# A nanobody against a DUF1311 domain-containing protein

The target is a DUF1311 domain-containing protein from Alphaproteobacteria.

Target sequence: MTRYLTLALACTLLGSVSVQGADCGEPPMAQPNVPEGSVANADQIRDARDAVLAYSQSVDKYLTCMDQRASKLMPYLTKDQQARWDEDLTAVHERRRDLQIKMNEAIRSYRRSRQS

Starting nanobody, numbered sequentially along its chain: EVQLVESGGGVVQPGGSLRLSCAASGFPVVNHPMYWYRQAAGIERELIASIKSIFKIKYVDSVKGRFTISRDNSENTMYLQMNSLRAEDTGLYYCASDNLALGLDVRDLLYWGQGTLVTVSS

This is the structural model for those sequences.
């Protein structure tokens, strides 16, 4: 009359794969505004430079974390997954690089406007 | 202050090995595209290896299978392991970085080290 109860104690570690490596959060998304250097005042240039530096530091933190995570996962990724991961990290780096180019152009334009 | 300092060059016989180091300061090497170039006498500087991410490592055909690029975050250093060296590998070896993020003059797209000399001779 009594059915066999098979009590399988399954350690469900399979549902928690993402917590073994550090979660790196979201890539930095909101970029600071960079003013037009030829018409900006010194305060505007300094504030923009400080904001771009802070953004760049957040990108460094994110990319360092993601590089460490990728090193742990690389043997388990397909070539397509590796390519997608590379594309995502490259996009983050390129956005930061483009912002820094823009900031350096603004600084250069500001300096030229002050030399006359 | 950004610096790239190459070391590990020297004189070796054909078939020998060297490990070059590029020690960086002022930025983390693992977050920036990094490059190895070499320059033989009378020739333009040539790109030989790059690491743009941990998944994107490239070599020119002449060094593929013999040279291995790597980075070490704890040492903040990029390496070039050079095996099965040949006479045509003789030259001045430079590391470089895509270093626009560090507030340097962006008209130069790469920041360069000073170079380390590798001589492969019998």
């Amino acid at each position: 009359m009594t059915r066999y109860l098979t009590l399988a104690l399954a350690c469900t570690l399979l549902g928690s794969v993402s917590v073994q490596g550090a979660d790196c959060g979201e890539p930095p998304m909101a970029q600071p505004n960079v003013p037009e250097g030829s018409v900006a005042n010194a305060d505007q240039i300094r504030d923009a430079r400080d904001a771009v530096l802070a953004y760049s530091q957040s990108v460094d933190k994110y990319l360092t974390c993601m590089d460490q995570r990728a090193s742990k996962l690389m043997p388990y990724l397909t070539k397509d997954q590796q390519a997608r991961w590379d594309e995502d990290l490259t996009a983050v780096h390129e956005r930061r690089r483009d912002l820094q180019i823009k900031m350096n152009e603004a600084i250069r334009s500001y300096r030229r406007s002050r030399q006359s | 202050e950004v610096q790239l300092v190459e070391s590990g060059g020297g004189v070796v016989q054909p078939g020998g090995s060297l490990r070059l180091s590029c020690a960086a300061s002022g930025f983390p090497v693992v977050n920036h595209p990094m490059y190895w170039y070499r320059q033989a006498a009378g020739i333009e500087r040539e790109l030989i290896a790059s690491i743009k991410s941990i998944f994107k490592i490239k070599y020119v055909d002449s060094v593929k299978g013999r040279f291995t690029i790597s980075r070490d975050n704890s040492e903040n250093t990029m390496y070039l392991q050079m095996n099965s060296l040949r006479a045509e590998d003789t030259g001045l070896y430079y590391c470089a970085s895509d270093n626009l993020a560090l507030g340097l003059d962006v008209r130069d797209l790469l920041y360069w080290g000073q170079g380390t000399l590798v001589t492969v001779s019998s």

All structures and binding outcomes here are computed predictions rather than measurements.

## CDR1 and CDR3

The first design puts lysine in place of the binder's His32 and glutamine in place of its Leu109. Their original contacts are unknown, because the starting nanobody cannot be placed reliably on the target. With these edits included, the binder is predicted to track the start closely. Its placement remains uncertain, and the start stays the working design.

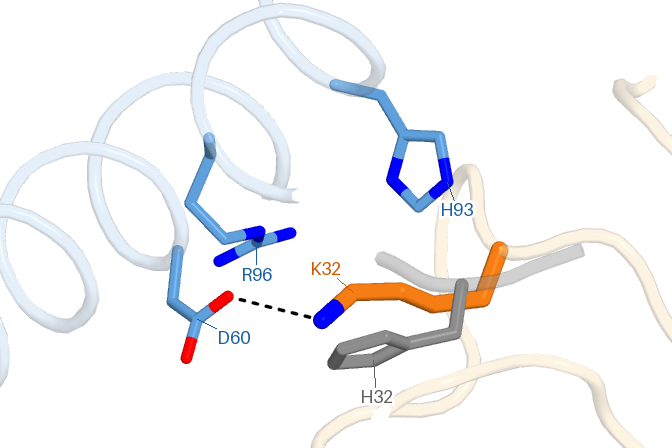
Lysine in place of His32 is shown with target Asp60, His93 and Arg96, with the old side chain gray, the new one orange and target residues blue. Here and below, any dashes link polar atoms that lie close in one sampled model; the discussion ignores those that don't recur across predictions.

Next comes isoleucine in place of Pro33 in CDR1, whose contacts are likewise unknown. Predicted association is favored over the working design, and the edit is kept. Ile33 grazes target His93, so the benefit may owe as much to removing proline's backbone constraint as to that contact.

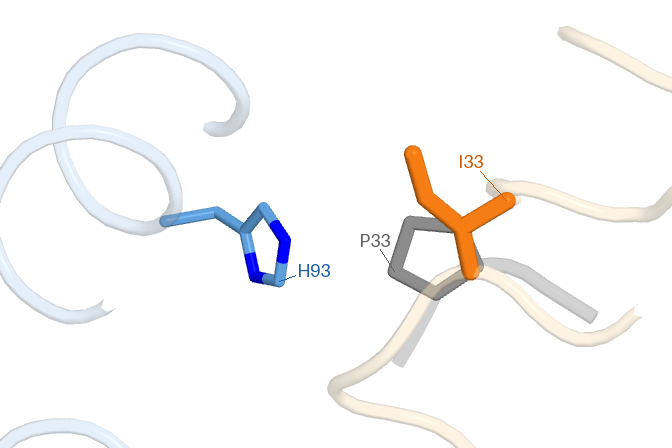
Isoleucine in place of Pro33 is shown with target His93.

In CDR3, phenylalanine goes in place of Leu102 and tyrosine in place of Leu104. Leu102 rests against target Arg49, Val52, Leu53, Gln100 and Met103, while Leu104 just reaches target Asn104. Once the edits are made, the modelled interaction is about as strong as before, and neither is kept. Phe102 trades target Gln100 for Ile107, and Tyr104 forms a backbone hydrogen bond with target Asn104. Contacts lost at binder Asn31 and Val106 may offset any gain.

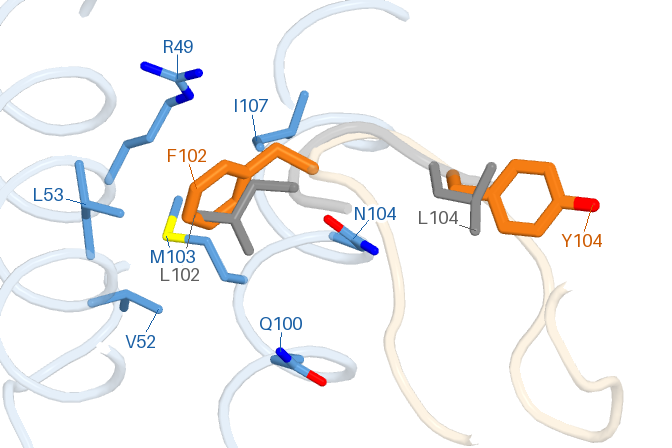
Phenylalanine in place of Leu102 and tyrosine in place of Leu104 appear with target Arg49, Val52, Leu53, Gln100, Met103, Asn104 and Ile107.

Another design has histidine in place of Asp98, a CDR3 residue with a backbone hydrogen bond to target Arg97. The prediction classes it as affinity-reducing, so Asp98 stays. The binder can no longer be placed reliably, perhaps because it needs a negative charge near that arginine.

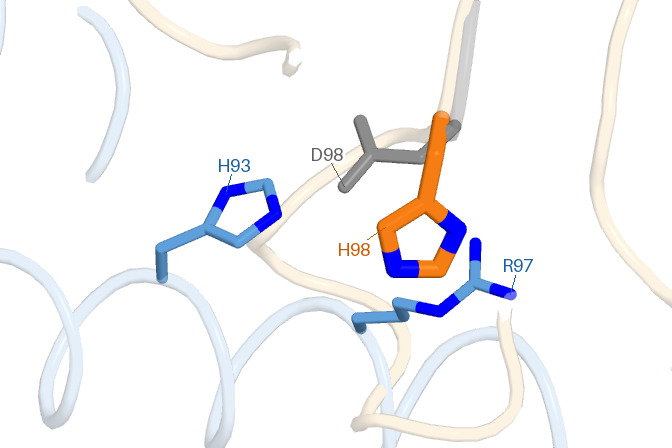
Histidine in place of Asp98 is overlaid on the earlier pose, with target His93 and Arg97.

## CDR2 and the base of CDR3

In CDR2, glycine goes in place of Lys56, which lies against target Asp86 and forms a salt bridge with it. The edit is predicted to strengthen binding and is carried forward. Gly56 hardly reaches Asp86, but binder His32 gains a hydrogen bond to target Arg96, and binder Lys52 meets target His93. Glycine's flexibility may let the loops settle in a way that outweighs the lost bridge.

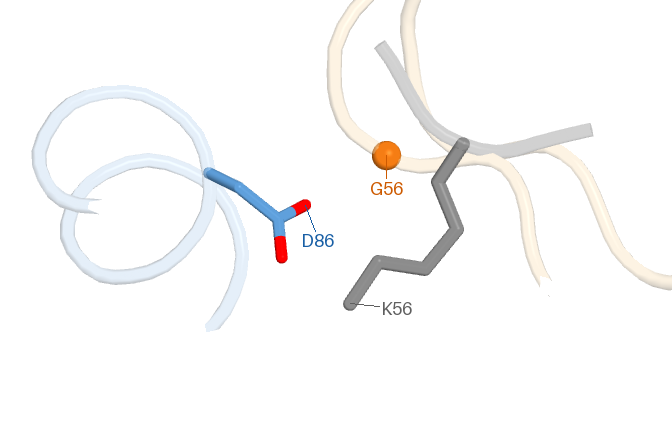
Glycine in place of Lys56 is shown with target Asp86.

The next edit is arginine in place of Asp98, which now lightly touches target His93, Arg96, Arg97 and Gln100. As long as it is included, the binder is expected to underperform the working design by a wide margin, so it is dropped. No dependable pose emerges, and repulsion from the two target arginines is a plausible cause.

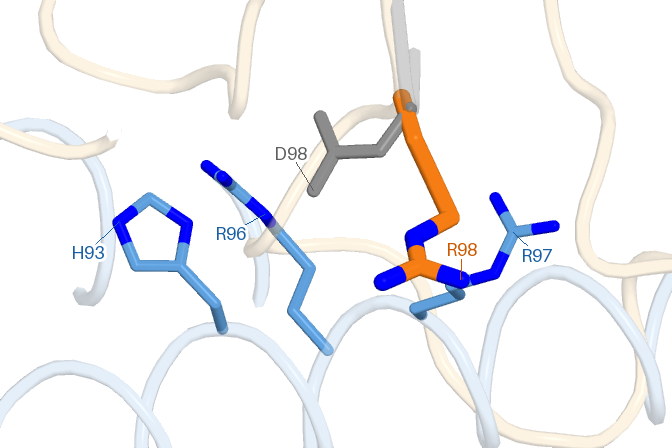
Arginine in place of Asp98 is overlaid on the earlier pose, with target His93, Arg96 and Arg97.

Valine in place of Ser53 is paired with isoleucine in place of Leu109. Ser53 brushes target Leu89, and Leu109 makes a backbone hydrogen bond to target Arg97. For this binder, predicted association is strongly disfavored, and the working design stands. Val53 has no stable contact, Ile109 retains the backbone bond, and CDR1 exchanges its hydrogen bonds to target Arg96 for others to Asp60 and His93. Both new side chains branch near the backbone and may fit poorly, but neither can be singled out.

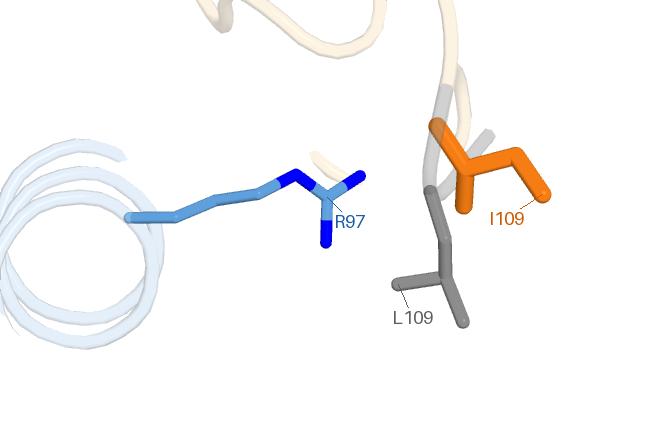
Isoleucine in place of Leu109 is shown with target Arg97.

## The middle of CDR3 and the CDR1 contacts

Glutamate goes in place of Ala101, which has a backbone hydrogen bond to target Asn104. Once this edit is made, predicted binding is preserved, and Ala101 stays. The bond persists, probably because it depends little on the side chain.

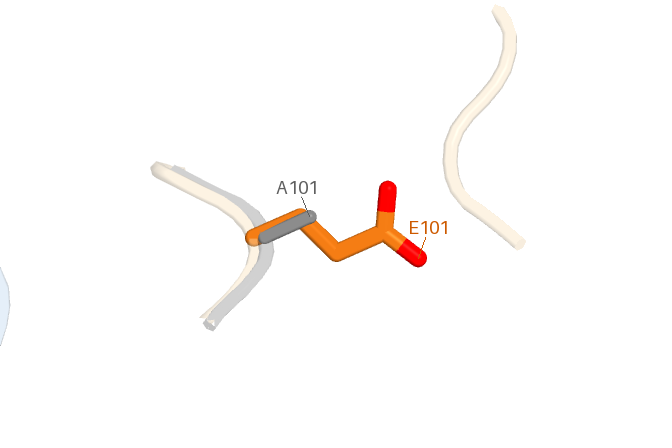
Glutamate in place of Ala101 is shown, with no target residue near enough to draw.

Next is isoleucine in place of Leu102, which now sits against target Leu53 and Met103. The edit is computed to be affinity-neutral and is not adopted. Ile102 touches target Arg49 and Met103, suggesting that this patch accepts several hydrophobic shapes.

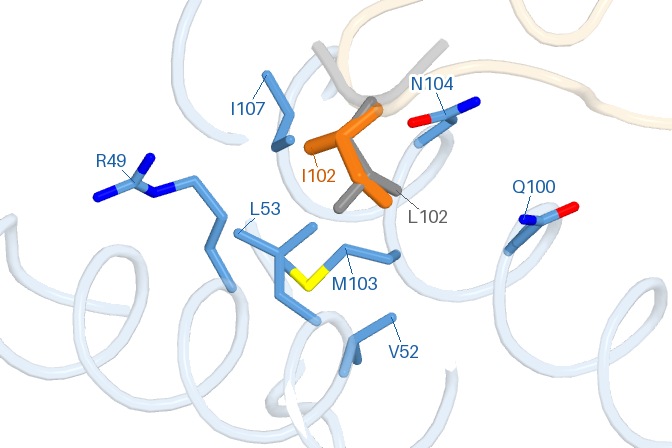
Isoleucine in place of Leu102 appears with target Arg49, Val52, Leu53, Gln100, Met103, Asn104 and Ile107.

Back in CDR1, alanine goes in place of Ile33, which now presses against target His93. This is predicted to weaken binding, so Ile33 remains. Ala33 only skims the histidine, and binder Lys52 loses contacts with target Asp86, Thr90 and His93. Isoleucine's bulk may both cover His93 and help position that lysine.

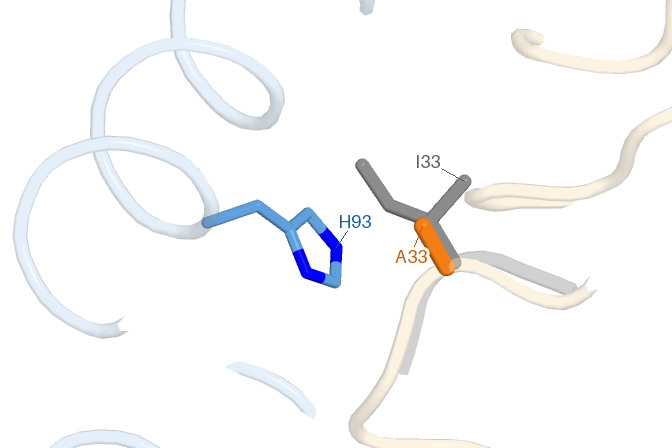
Alanine in place of Ile33 is shown with target His93.

Aspartate in place of His32 comes with histidine in place of Leu102. His32 leans on and hydrogen-bonds to target Arg96, while Leu102 covers target Leu53 and Met103. With both edits included, the binder is expected to underperform the working design, and neither is kept. Asp32 only grazes target His93 and Arg96, and His102 finds no lasting partner. CDR3 loses backbone bonds to target Asn104 and Arg97, although binder Asp98 gains a salt bridge to the latter. A polar residue on the hydrophobic patch may unseat the loop, but Asp32 could also contribute.

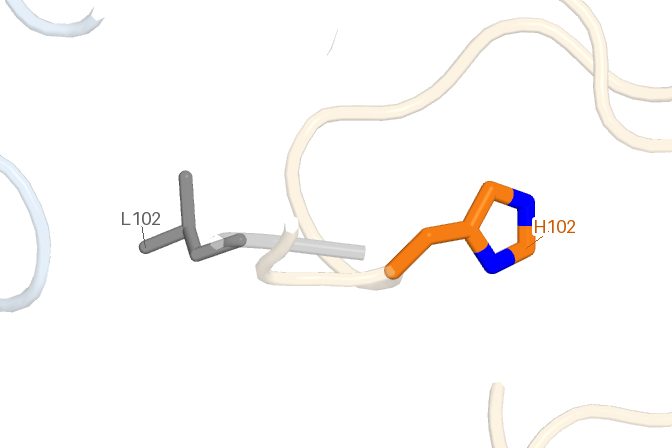
Histidine in place of Leu102 is shown with the old binder overlaid on the new pose and no target residue near enough to draw.

## The CDR2 tip and the rim of the interface

Isoleucine goes in place of Phe55, which lies against target Ala70, Met74, Leu77, Gln82 and Trp85. Modelled association is favored over the working design, and the edit is carried forward. Ile55 contacts target Ala70, Met74, Trp85 and Asp86. A smaller aliphatic side chain may suit this largely nonpolar surface better than a ring does.

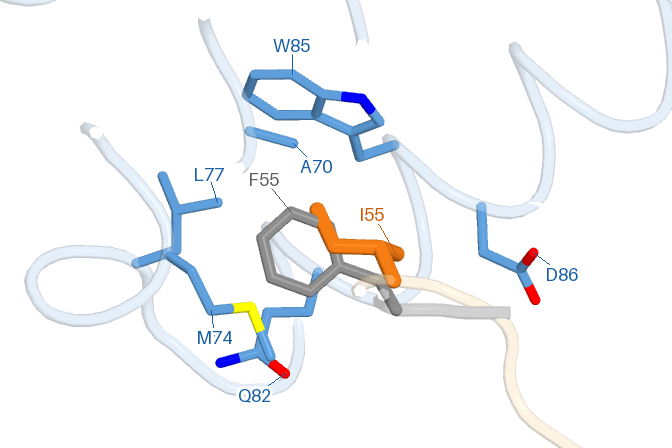
Isoleucine in place of Phe55 appears with target Ala70, Met74, Leu77, Gln82, Trp85 and Asp86.

The next design has methionine in place of Ser53, now hydrogen-bonded to target Asp67, and histidine in place of Asn99, which brushes target Gln100. After these edits, the predicted interaction holds about level, and the working design is unchanged. Met53 reaches target Leu89, Thr90 and His93, His99 makes no consistent contact, and CDR1 rearranges its bonds. The new packing may balance the lost bond to Asp67.

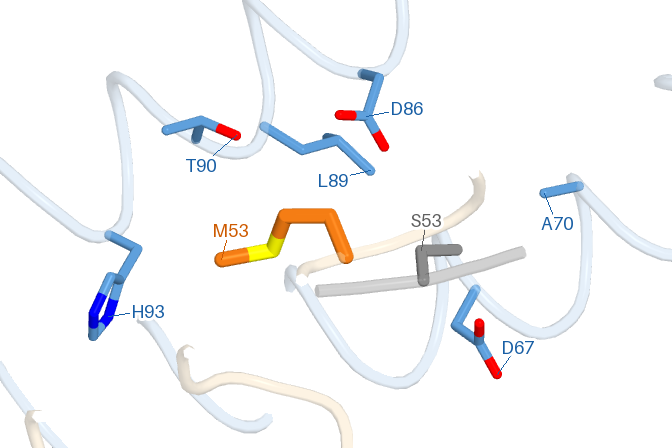
Methionine in place of Ser53 appears with target Asp67, Ala70, Asp86, Leu89, Thr90 and His93.

In CDR3, glutamine goes in place of Val106, which lightly touches target Asn104 and Arg108. The prediction is affinity-neutral, so Val106 stays. Gln106 merely skims Arg108, suggesting that this side chain contributes little.

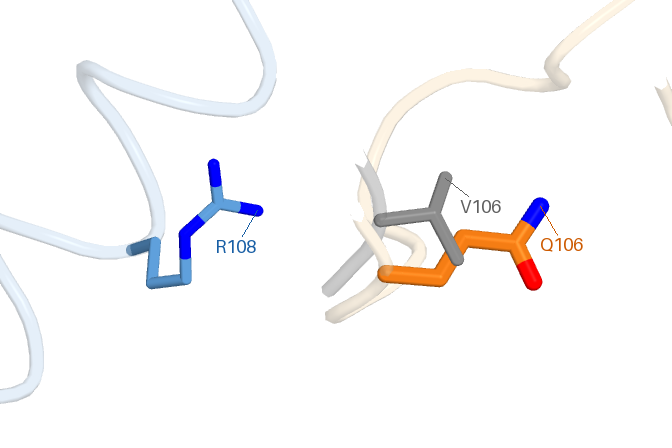
Glutamine in place of Val106 is shown with target Arg108.

Glycine in place of Ser53 is combined with leucine in place of Ile55. The serine bonds to target Asp67, and the isoleucine meets target Ala70, Met74, Trp85 and Asp86. The pair is predicted to leave binding about unchanged and is not kept. Gly53 hardly touches Asp67, and Leu55 trades target Asp86 for Gln82. Binder Ile54 may compensate, gaining a backbone bond to target Asp67 and contacts with Ser71 and Met74.

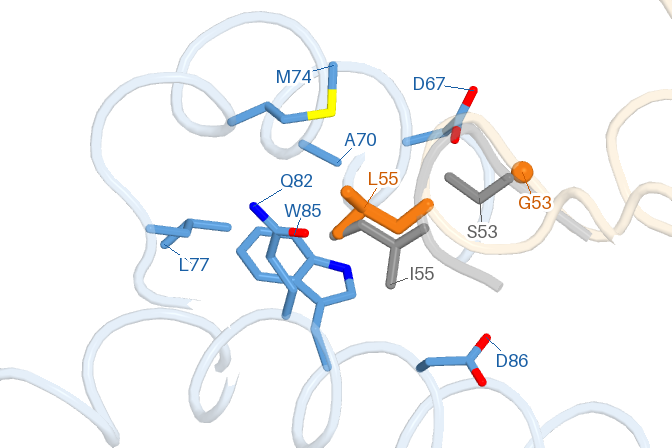
Leucine in place of Ile55 and glycine in place of Ser53 appear with target Asp67, Ala70, Met74, Leu77, Gln82, Trp85 and Asp86.

Threonine in place of Asn31 comes with proline in place of Leu104. Asn31 rests on target Asp60 and hydrogen-bonds to Thr64 and, through the backbone, Arg96, while Leu104 just reaches target Asn104. With both edits included, the binder is predicted to outbind the working design by a wide margin, and both are kept. Thr31 retains the Asp60 and Arg96 contacts, Pro104 settles against target Ile107 and Arg111, and binder Asp98 and Asn99 gain a salt bridge and a backbone bond, respectively, to target Arg97. Proline may stiffen CDR3 in a suitable shape, but neither edit is tested alone.

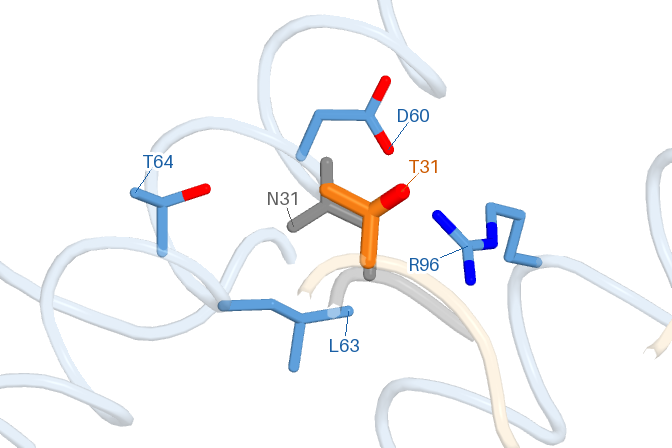
Threonine in place of Asn31 is shown with target Asp60, Leu63, Thr64 and Arg96.

## The whole interface

The best design overall carries Thr31, Ile33, Ile55, Gly56 and Pro104. It has a confidently modelled interface and is predicted to bind far better than the start.

Its sequence: EVQLVESGGGVVQPGGSLRLSCAASGFPVVTHIMYWYRQAAGIERELIASIKSIIGIKYVDSVKGRFTISRDNSENTMYLQMNSLRAEDTGLYYCASDNLALGPDVRDLLYWGQGTLVTVSS

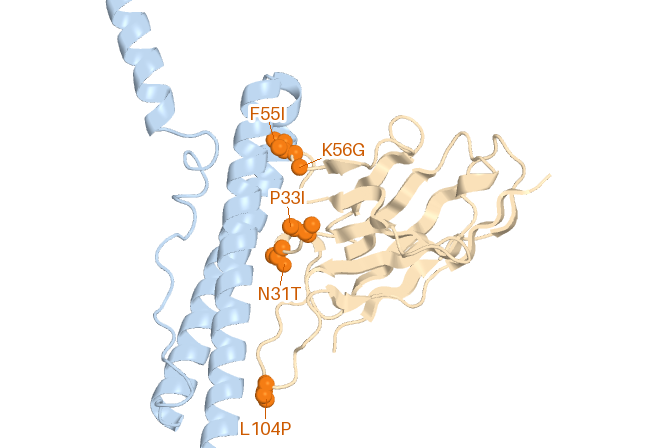
The final complex shows the target in pale blue and the binder in pale orange, with side chains that differ from the start as orange spheres.

In the binder's CDR1 and CDR2, the predictions favor isoleucine at 33 against target His93, an aliphatic residue at 55 against target Ala70, Met74 and Trp85, and glycine at 56. Polar contacts surround these: binder Lys52 pairs with target Asp86, while binder Ser53 and framework residues Arg71 and Asn73 engage target Asp67.

In CDR3, they favor aspartate at 98 beside target Arg97, a hydrophobic residue at 102 against target Met103, and proline at 104 together with CDR1's Thr31. The loop also makes backbone bonds to target Arg97, Gln100, Asn104 and Arg108, and binder positions 101 and 106 tolerate the polar side chains tried.

The predictions argue against histidine or arginine at binder position 98, proline or alanine at 33, and the combinations of Val53 with Ile109 and Asp32 with His102.